Student: How does a nanobody grip a sheet where greasy side chains lie among charged ones? The target is 3-hydroxyacyl-ACP dehydratase from Arcobacteraceae.

Target: MNLPHQAPIRFAKEIIDKGENFFIIKCSFPYIPTLPMISEAAAQSSAAFAQDNKEPIIGFLVSLKNIEKISEFTKEDYQIIISKSFNFGNMTEYKFEVSDEYTIYAKGELTIAFKTN

Starting nanobody: DVQLVESGGGLVQPGGSLRLSCAYSGSILSVFFTDWYRQAPGKERELVAGISSDGTNYADSTNYADSVKGRFTISRDSAKNTVYLQMNSLKPEDTAVYYCNAAILGRGPWRQYWGQGTQVTVSS

Backbone model:
């Protein structure tokens, strides 16, 4: 995945699967993550929706809402499913869930604002 | 194993109504979204309506195809693992096979599933 660097490290590692309106992203952390690190990984995962653009597009995380921790994080490796849920002007809202093969760990919504020229 | 089964199709006169069901079976930990598609003979499959796992729909932007807005309503019954498509004021151009599609976490990773389809025929 190609992203402008917006964090100290990249947690979103690779696209595992995709459909027309969603991606499943493998995410890895250097240690057991906190909820903010999980939220950053979800924001990084939204870049999958821009992978087919011929030109890079610059986006900024402008909000997080309805972030819920469902289970204690006990691992370094997770998958994130993410989809677009709403467009408003130059902003796009995404919905995500964080899991492994057996457990749901977190969910939430995030909004990315895209710079227009 | 997870499976999606559509039901509720049939023959109906113009102006009539049908309620389609998409039932999930198998071991299901989470459902991220469920979409309804349709495919008329000789045409490409098109998205009709979608709903998220929280019951949130895309009602005000891209949730419904323009041709069905105001006539079709998508809803979810979490207790029954079922998504419904209420189709009102049906027209001959709504004739198609209707498919449900979902992203589901079962035993193993998230996977995309499709049902086998249910026929809707609108004619006199």
């Amino acid at each position: 995945m190609n992203l402008p660097h917006q964090a100290p490290i990249r947690f979103a590692k690779e696209i595992i699967d995709k459909g027309e309106n969603f991606f499943i992203i493998k995410c890895s952390f250097p240690y057991i993550p906190t909820l903010p690190m999980i939220s950053e990984a979800a924001a990084q995962s939204s870049a999958a929706f821009a992978q087919d653009n011929k030109e890079p597009i610059i986006g900024f995380l402008v909000s997080l809402k309805n972030i819920e921790k469902i289970s204690e994080f006990t691992k370094e490796d997770y998958q994130i499913i993410i989809s677009k849920s709403f467009n408003f002007g130059n902003m796009t809202e995404y919905k995500f869930e964080v899991s492994d093969e057996y457990t749901i760990y977190a969910k939430g919504e995030l909004t990315i604002a895209f710079k227009t020229n | 194993d997870v499976q999606l089964v559509e039901s509720g199709g049939g023959l109906v006169q113009p102006g009539g109504s049908l309620r389609l069901s998409c039932a999930y079976s198998g071991s299901i930990l989470s459902v991220f979204f469920t979409d309804w598609y349709r495919q008329a003979p000789g045409k490409e499959r098109e998205l009709v309506a979608g709903i998220s796992s929280d019951g949130t729909n895309y009602a005000d932007s891209t949730n419904y195809a323009d041709s069905v807005k105001g006539r079709f309503t998508i809803s979810r019954d979490s207790a029954k693992n079922t998504v419904y498509l209420q189709m009102n004021s049906l027209k001959p151009e709504d004739t198609a096979v209707y498919y449900c599609n979902a992203a589901i976490l079962g035993r193993g990773p998230w996977r995309q599933y499709w049902g086998q389809g249910t026929q809707v025929t609108v004619s006199s």

Tutor: It has to cover nonpolar surface while leaving charges a partner or access to water. Every structure and binding verdict here is computed, not measured. Numbering is sequential along each chain, with no antibody scheme.

Student: Would you expect L29I+S30T+F32Y, in CDR1, to loosen its hold?

Tutor: Yes, the predicted hold loosens. Originally, binder L29 touches target Y102, S30 hydrogen-bonds to target E97, and F32 lies across target strands I81–S83 and K95–E97. The variant has no reliable pose to show which substitution matters. Only improvements carry forward, so the start stays.

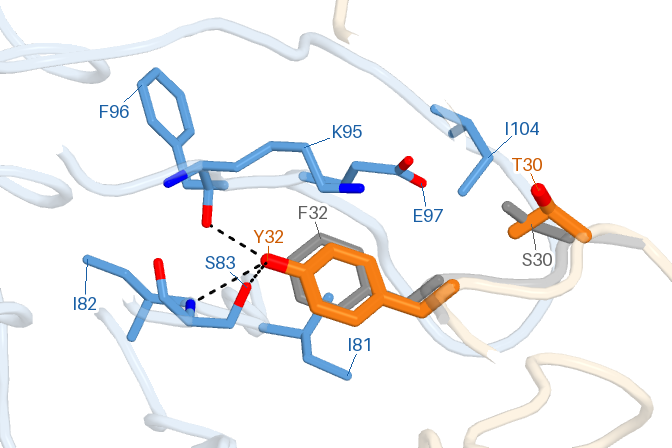
F32Y and S30T, old side chains gray and new orange, with target residues including I81, E97 and I104 in blue. Each close-up shows one of several predicted models, with close polar atoms joined by dashes; the text goes by what most predictions agree on, which may be fewer bonds.

Student: Is F32L+P109F likely to harm binding?

Tutor: Yes, it is predicted to. Leucine removes the ring covering those strands, while CDR3's P109 only grazes the target beforehand. The new contacts are uncertain.

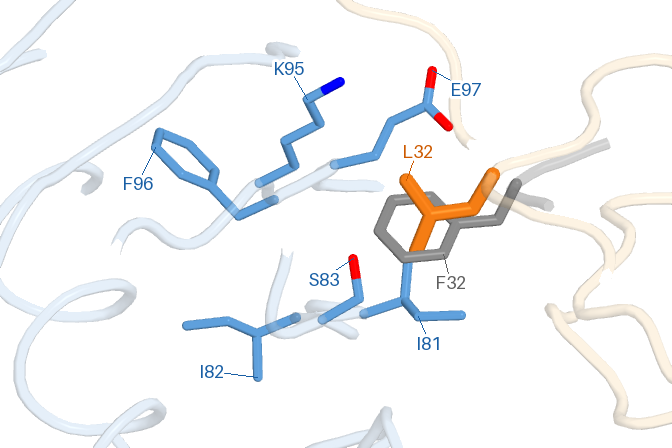
F32L beside target I81–S83 and K95–E97.

Student: Would F32L+A103F+L105N bind any differently?

Tutor: Yes, more weakly in the prediction. Besides losing that ring, it enlarges binder A103 near target F22 and puts a polar group where binder L105 meets target I104. Without a dependable pose, the cause stays open.

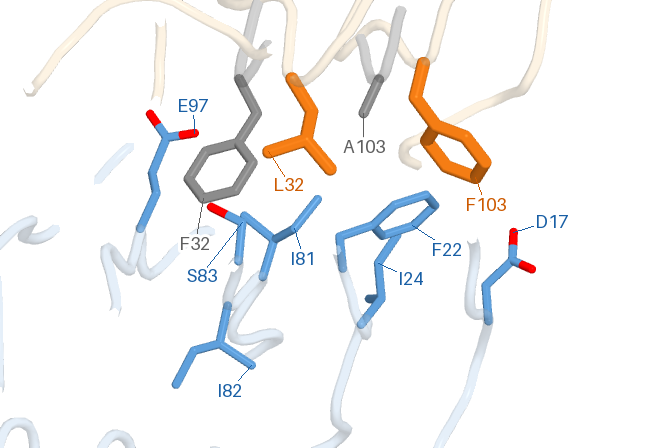
F32L and A103F near target F22, I24, I81 and E97.

Student: Does F32W+P109R make a worse binder?

Tutor: No, predicted binding is about the same. Tryptophan covers the same patch and adds a hydrogen bond to target S83, while binder R109 stays peripheral. The patch apparently accepts a larger ring.

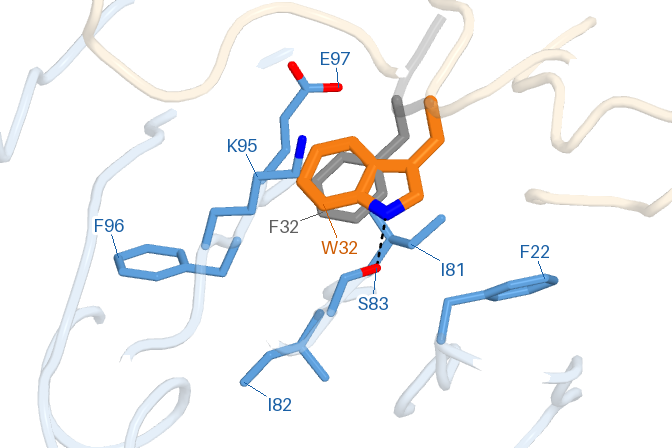
F32W with target I81, S83, K95 and E97.

Student: Should S30L loosen the hold?

Tutor: Yes, the modelled hold loosens. Serine rests against target I104 and hydrogen-bonds to target E97. Leucine cannot make that bond and may be too bulky, though no trustworthy pose confirms this.

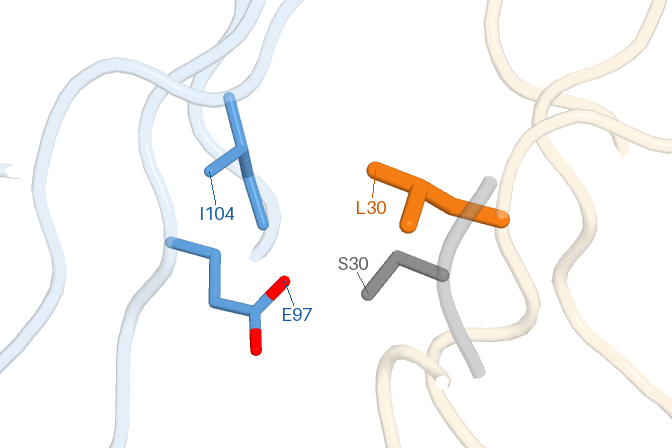
S30L beside target E97 and I104.

Student: Is S53D+W110R likely to be harmful?

Tutor: No, the predicted benefit is large, making this the best design so far. In CDR2, position 53 goes from grazing target K95 to a backbone hydrogen bond with it. Binder R110 gives up tryptophan's contacts with target I24, I81, E97 and S99, but the pose shifts, bringing binder F33 against target N21 and S83. That reseating may explain the gain; neither substitution is isolated.

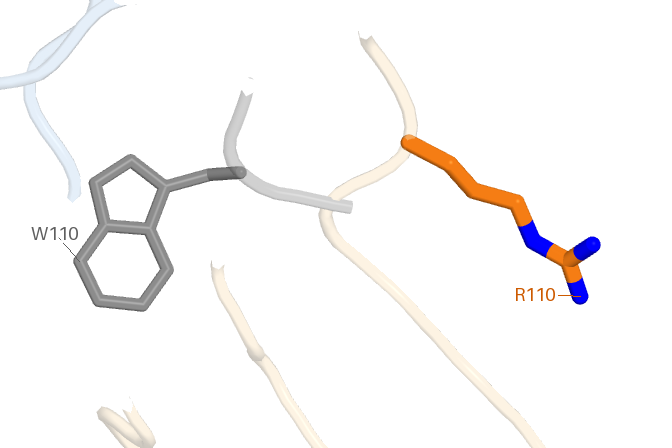
W110R, with the old binder laid onto the new pose and no target residue close enough to draw.

Student: Would F33L change binding?

Tutor: Yes, it is predicted to bind more strongly, and is kept. Leucine retains the contact with target F22 and drops that with S83, while binder D53 now forms a salt bridge with target K95. A smaller hydrophobe may let neighbouring loops settle.

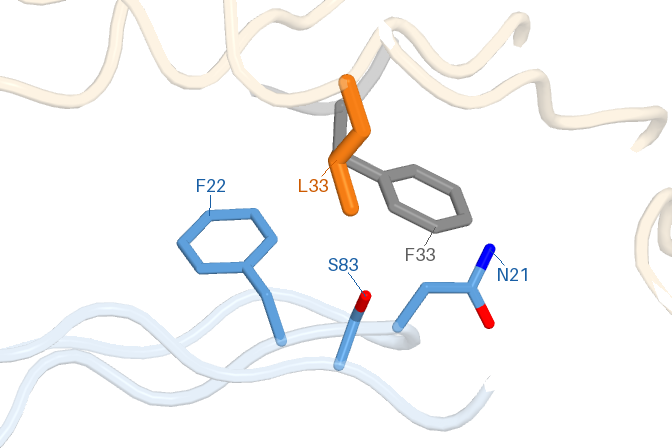
F33L with target N21, F22 and S83.

Student: Is the binder worse after S30Y+G50Q?

Tutor: Yes, far worse by prediction, with no credible pose. Tyrosine may crowd serine's spot beside target E97, but glutamine also adds bulk at binder G50, which has no stable target contact.

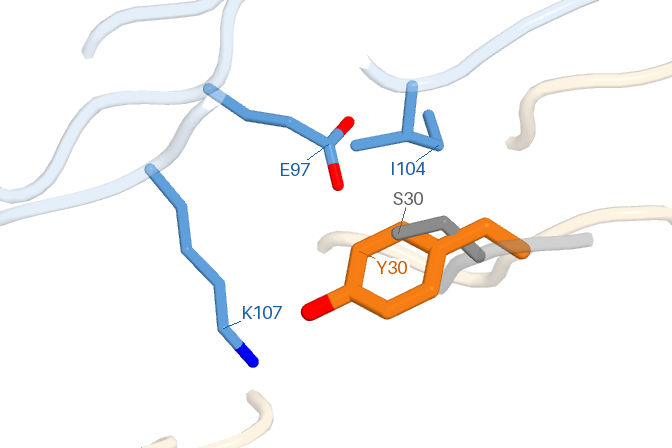
S30Y near target E97, I104 and K107.

Student: Would you expect L29H+G106E to loosen the grip?

Tutor: Yes, the computed grip loosens greatly. Histidine trades packing on target Y102 for a bond to its backbone, and binder 106 still only skims target E101. Binder R111 loses target I24, E97 and S99, which may be the real cost.

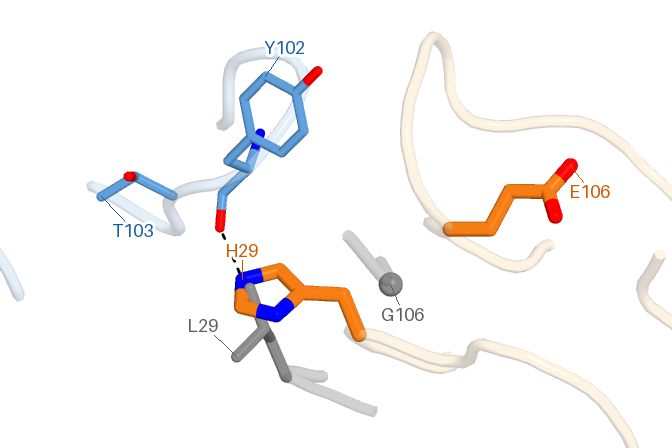
L29H and G106E with target Y102 and T103.

Student: Is L29N+A103P likely to hurt?

Tutor: No, it is predicted to help, and both carry forward. Binder N29 lets go of target Y102, while proline extends alanine's contact with target F22 to I81. Binder L105 also reaches I81, and binder R107 pairs backbones with target E101. Better CDR3 seating plausibly outweighs the bonds lost to target E97, including binder S30's.

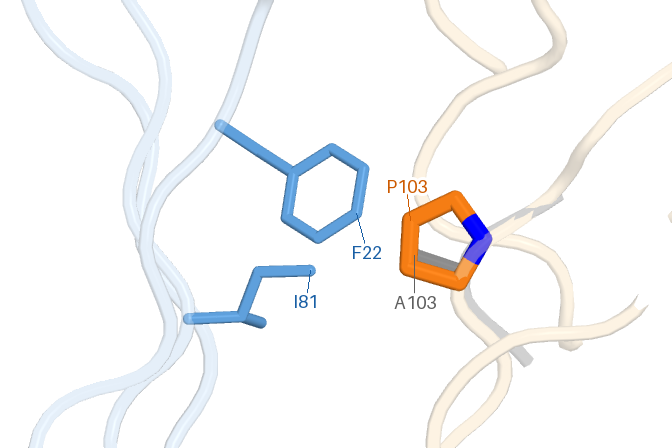
A103P beside target F22 and I81.

Student: Would D53S+N101M bind differently from the best design so far?

Tutor: No, essentially no differently in the prediction. Methionine rests on target F22, which asparagine only brushes, while the salt bridge to target K95 gives way to a backbone hydrogen bond. These may cancel.

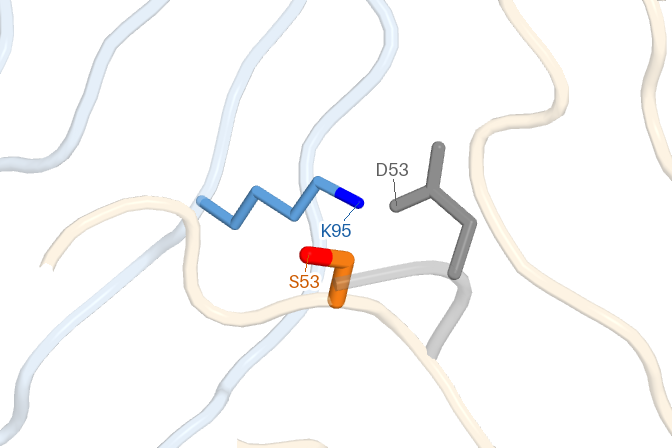
D53S beside target K95.

Student: Does R107T+Q112L leave a worse binder?

Tutor: Yes, predicted binding is much worse. Leucine keeps target F22 but loses glutamine's hydrogen bonds to target D17 and the K18 backbone. The pose shifts, and binder 107 and 108 lose their backbone pairing with target E101. Either loss could matter.

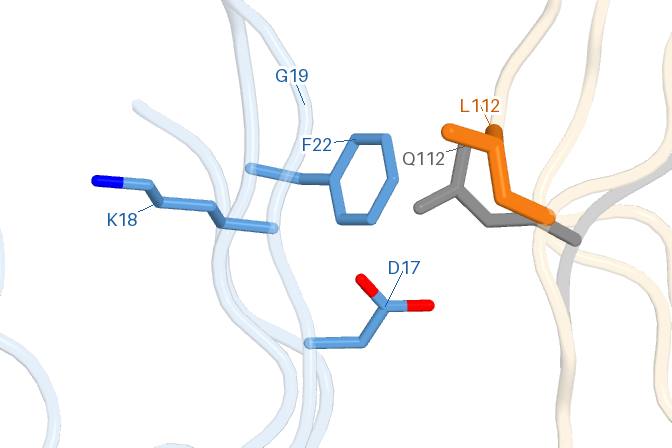
Q112L with target D17, K18, G19 and F22.

Student: Would P109D loosen the hold?

Tutor: No, the expected hold is about unchanged. Aspartate replaces a lightly touching proline and puts like charge near target E101. The pose shifts, breaking binder D53's salt bridge but restoring binder S30's contacts, perhaps in compensation.

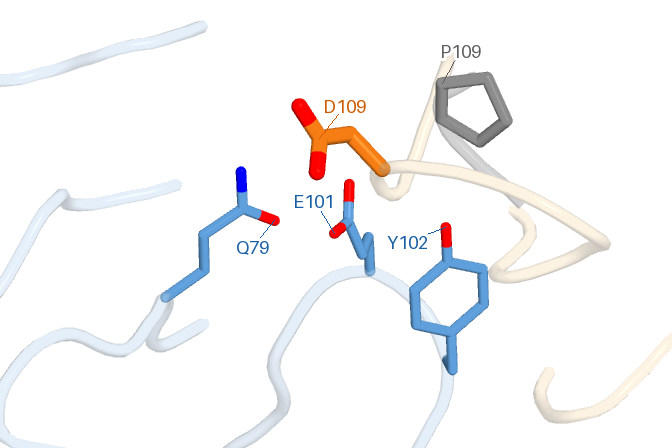
P109D near target Q79, E101 and Y102.

Student: Is S52D+D53S+N101M likely to be harmful?

Tutor: No, it is predicted to be neutral. The salt bridge to target K95 moves from binder 53 to 52. Since D53S+N101M is also neutral, that bridge seems to add little.

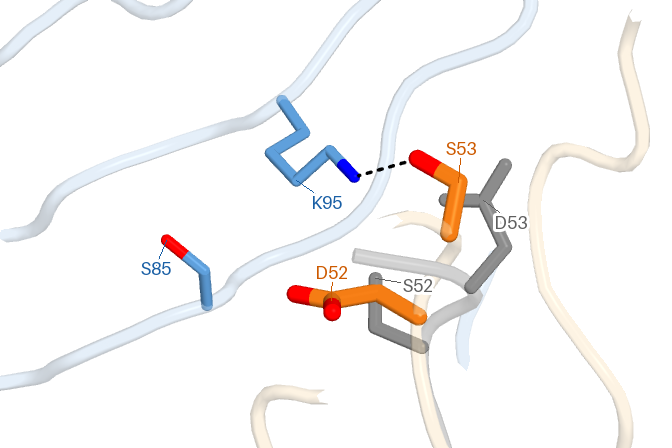
S52D and D53S with target S85 and K95.

Student: Would F32L+N101D alter binding?

Tutor: Yes, modelled binding is far weaker. The ring spanning the strands goes, and a charge arrives near target F22. Either could hurt, and no reliable pose separates them.

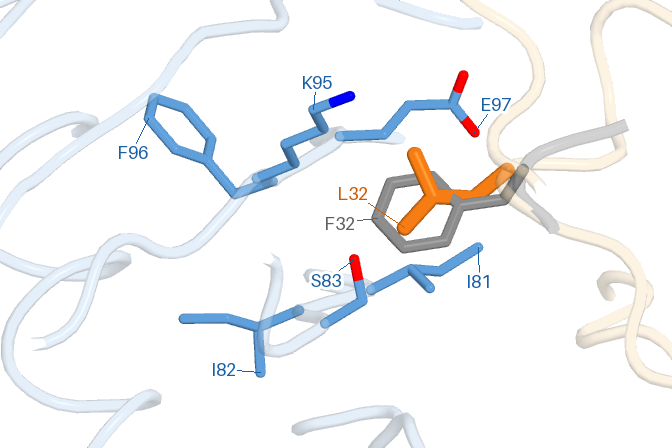
F32L beside target I81–S83 and K95–E97.

Student: Is D53S+N101M+G106D worse than the best design so far?

Tutor: No, it is predicted to bind better, and takes its place. Binder M101 again meets target F22, and S53 releases target K95. That pair alone is neutral, which points to G106D in this setting. Yet glycine only skims target D100–I104, and aspartate makes no lasting contact. The effect may be indirect: binder N29 and S30 gain hydrogen bonds to the target's Y102 backbone and E97.

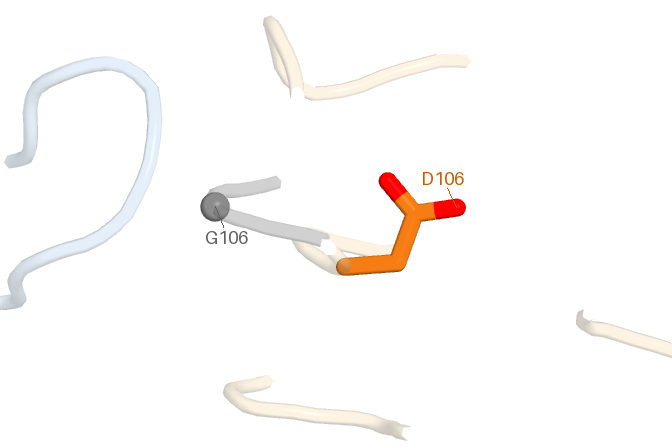
G106D, with the old binder overlaid on the new pose and no target residue near enough to draw.

Student: Would you expect F32L+L105K to loosen the hold?

Tutor: Yes, it loosens in the prediction. Binder 105 moves from packing on target E101 to bonding with the target's D100 and E101 backbone and touching S99 and I104. But binder L32 keeps only target I81 and K95, and that shrunken coverage is a plausible cause.

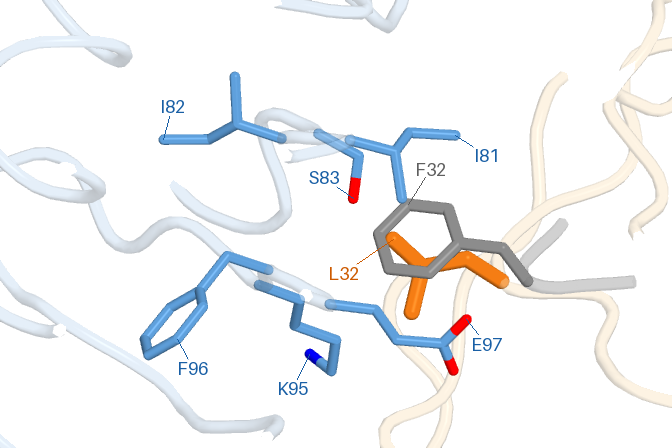
F32L with target I81–S83 and K95–E97.

Student: Is G108Y likely to harm binding?

Tutor: No, it is computed as neutral, and is not kept. Tyrosine loses glycine's backbone bond to target E101 and hardly touches it. The contacts don't explain why this costs so little.

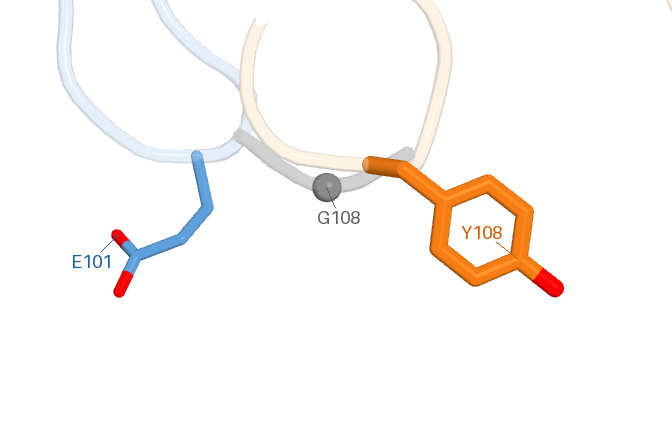
G108Y beside target E101.

Student: Which design is best overall?

Tutor: The one from round sixteen, predicted to bind far better than the start. It carries L29N+F33L+N101M+A103P+G106D+W110R, with position 53 back to serine.

Final nanobody: DVQLVESGGGLVQPGGSLRLSCAYSGSINSVFLTDWYRQAPGKERELVAGISSDGTNYADSTNYADSVKGRFTISRDSAKNTVYLQMNSLKPEDTAVYYCMAPILDRGPRRQYWGQGTQVTVSS

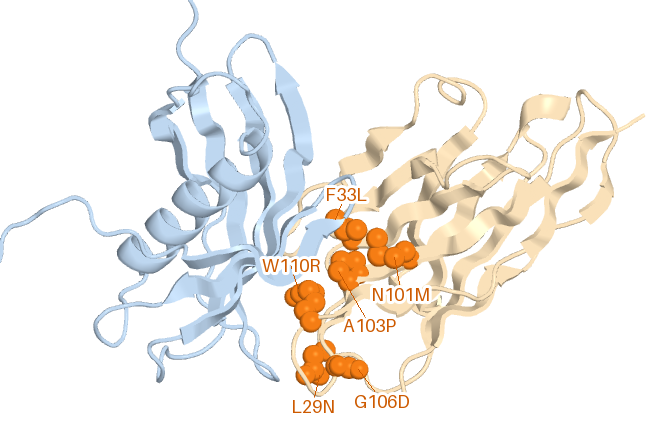
The final complex, target pale blue and binder pale orange, with side chains that differ from the start as orange spheres.

Student: So what does this target want?

Tutor: The predictions favor a hydrophobic centre with a polar rim. Binder 32 spans the strands as phenylalanine or tryptophan. Every round with leucine or tyrosine there loses, though always alongside other substitutions. Binder L33, M101 and P103 supply nonpolar cover for target F22, with P103 also reaching target I81.

At the rim, they favor a small serine at binder 30 beside target E97, glutamine at 112 for target D17 and K18, and aspartate at 106 despite its lack of contact. In the final pose, binder R110 lies on target I24 and I81 and pairs with E97. Avoid bulk at binder 30, and avoid stripping CDR3's hydrogen bonds to target D17, K18 and E101 together. A salt bridge to target K95 appears optional.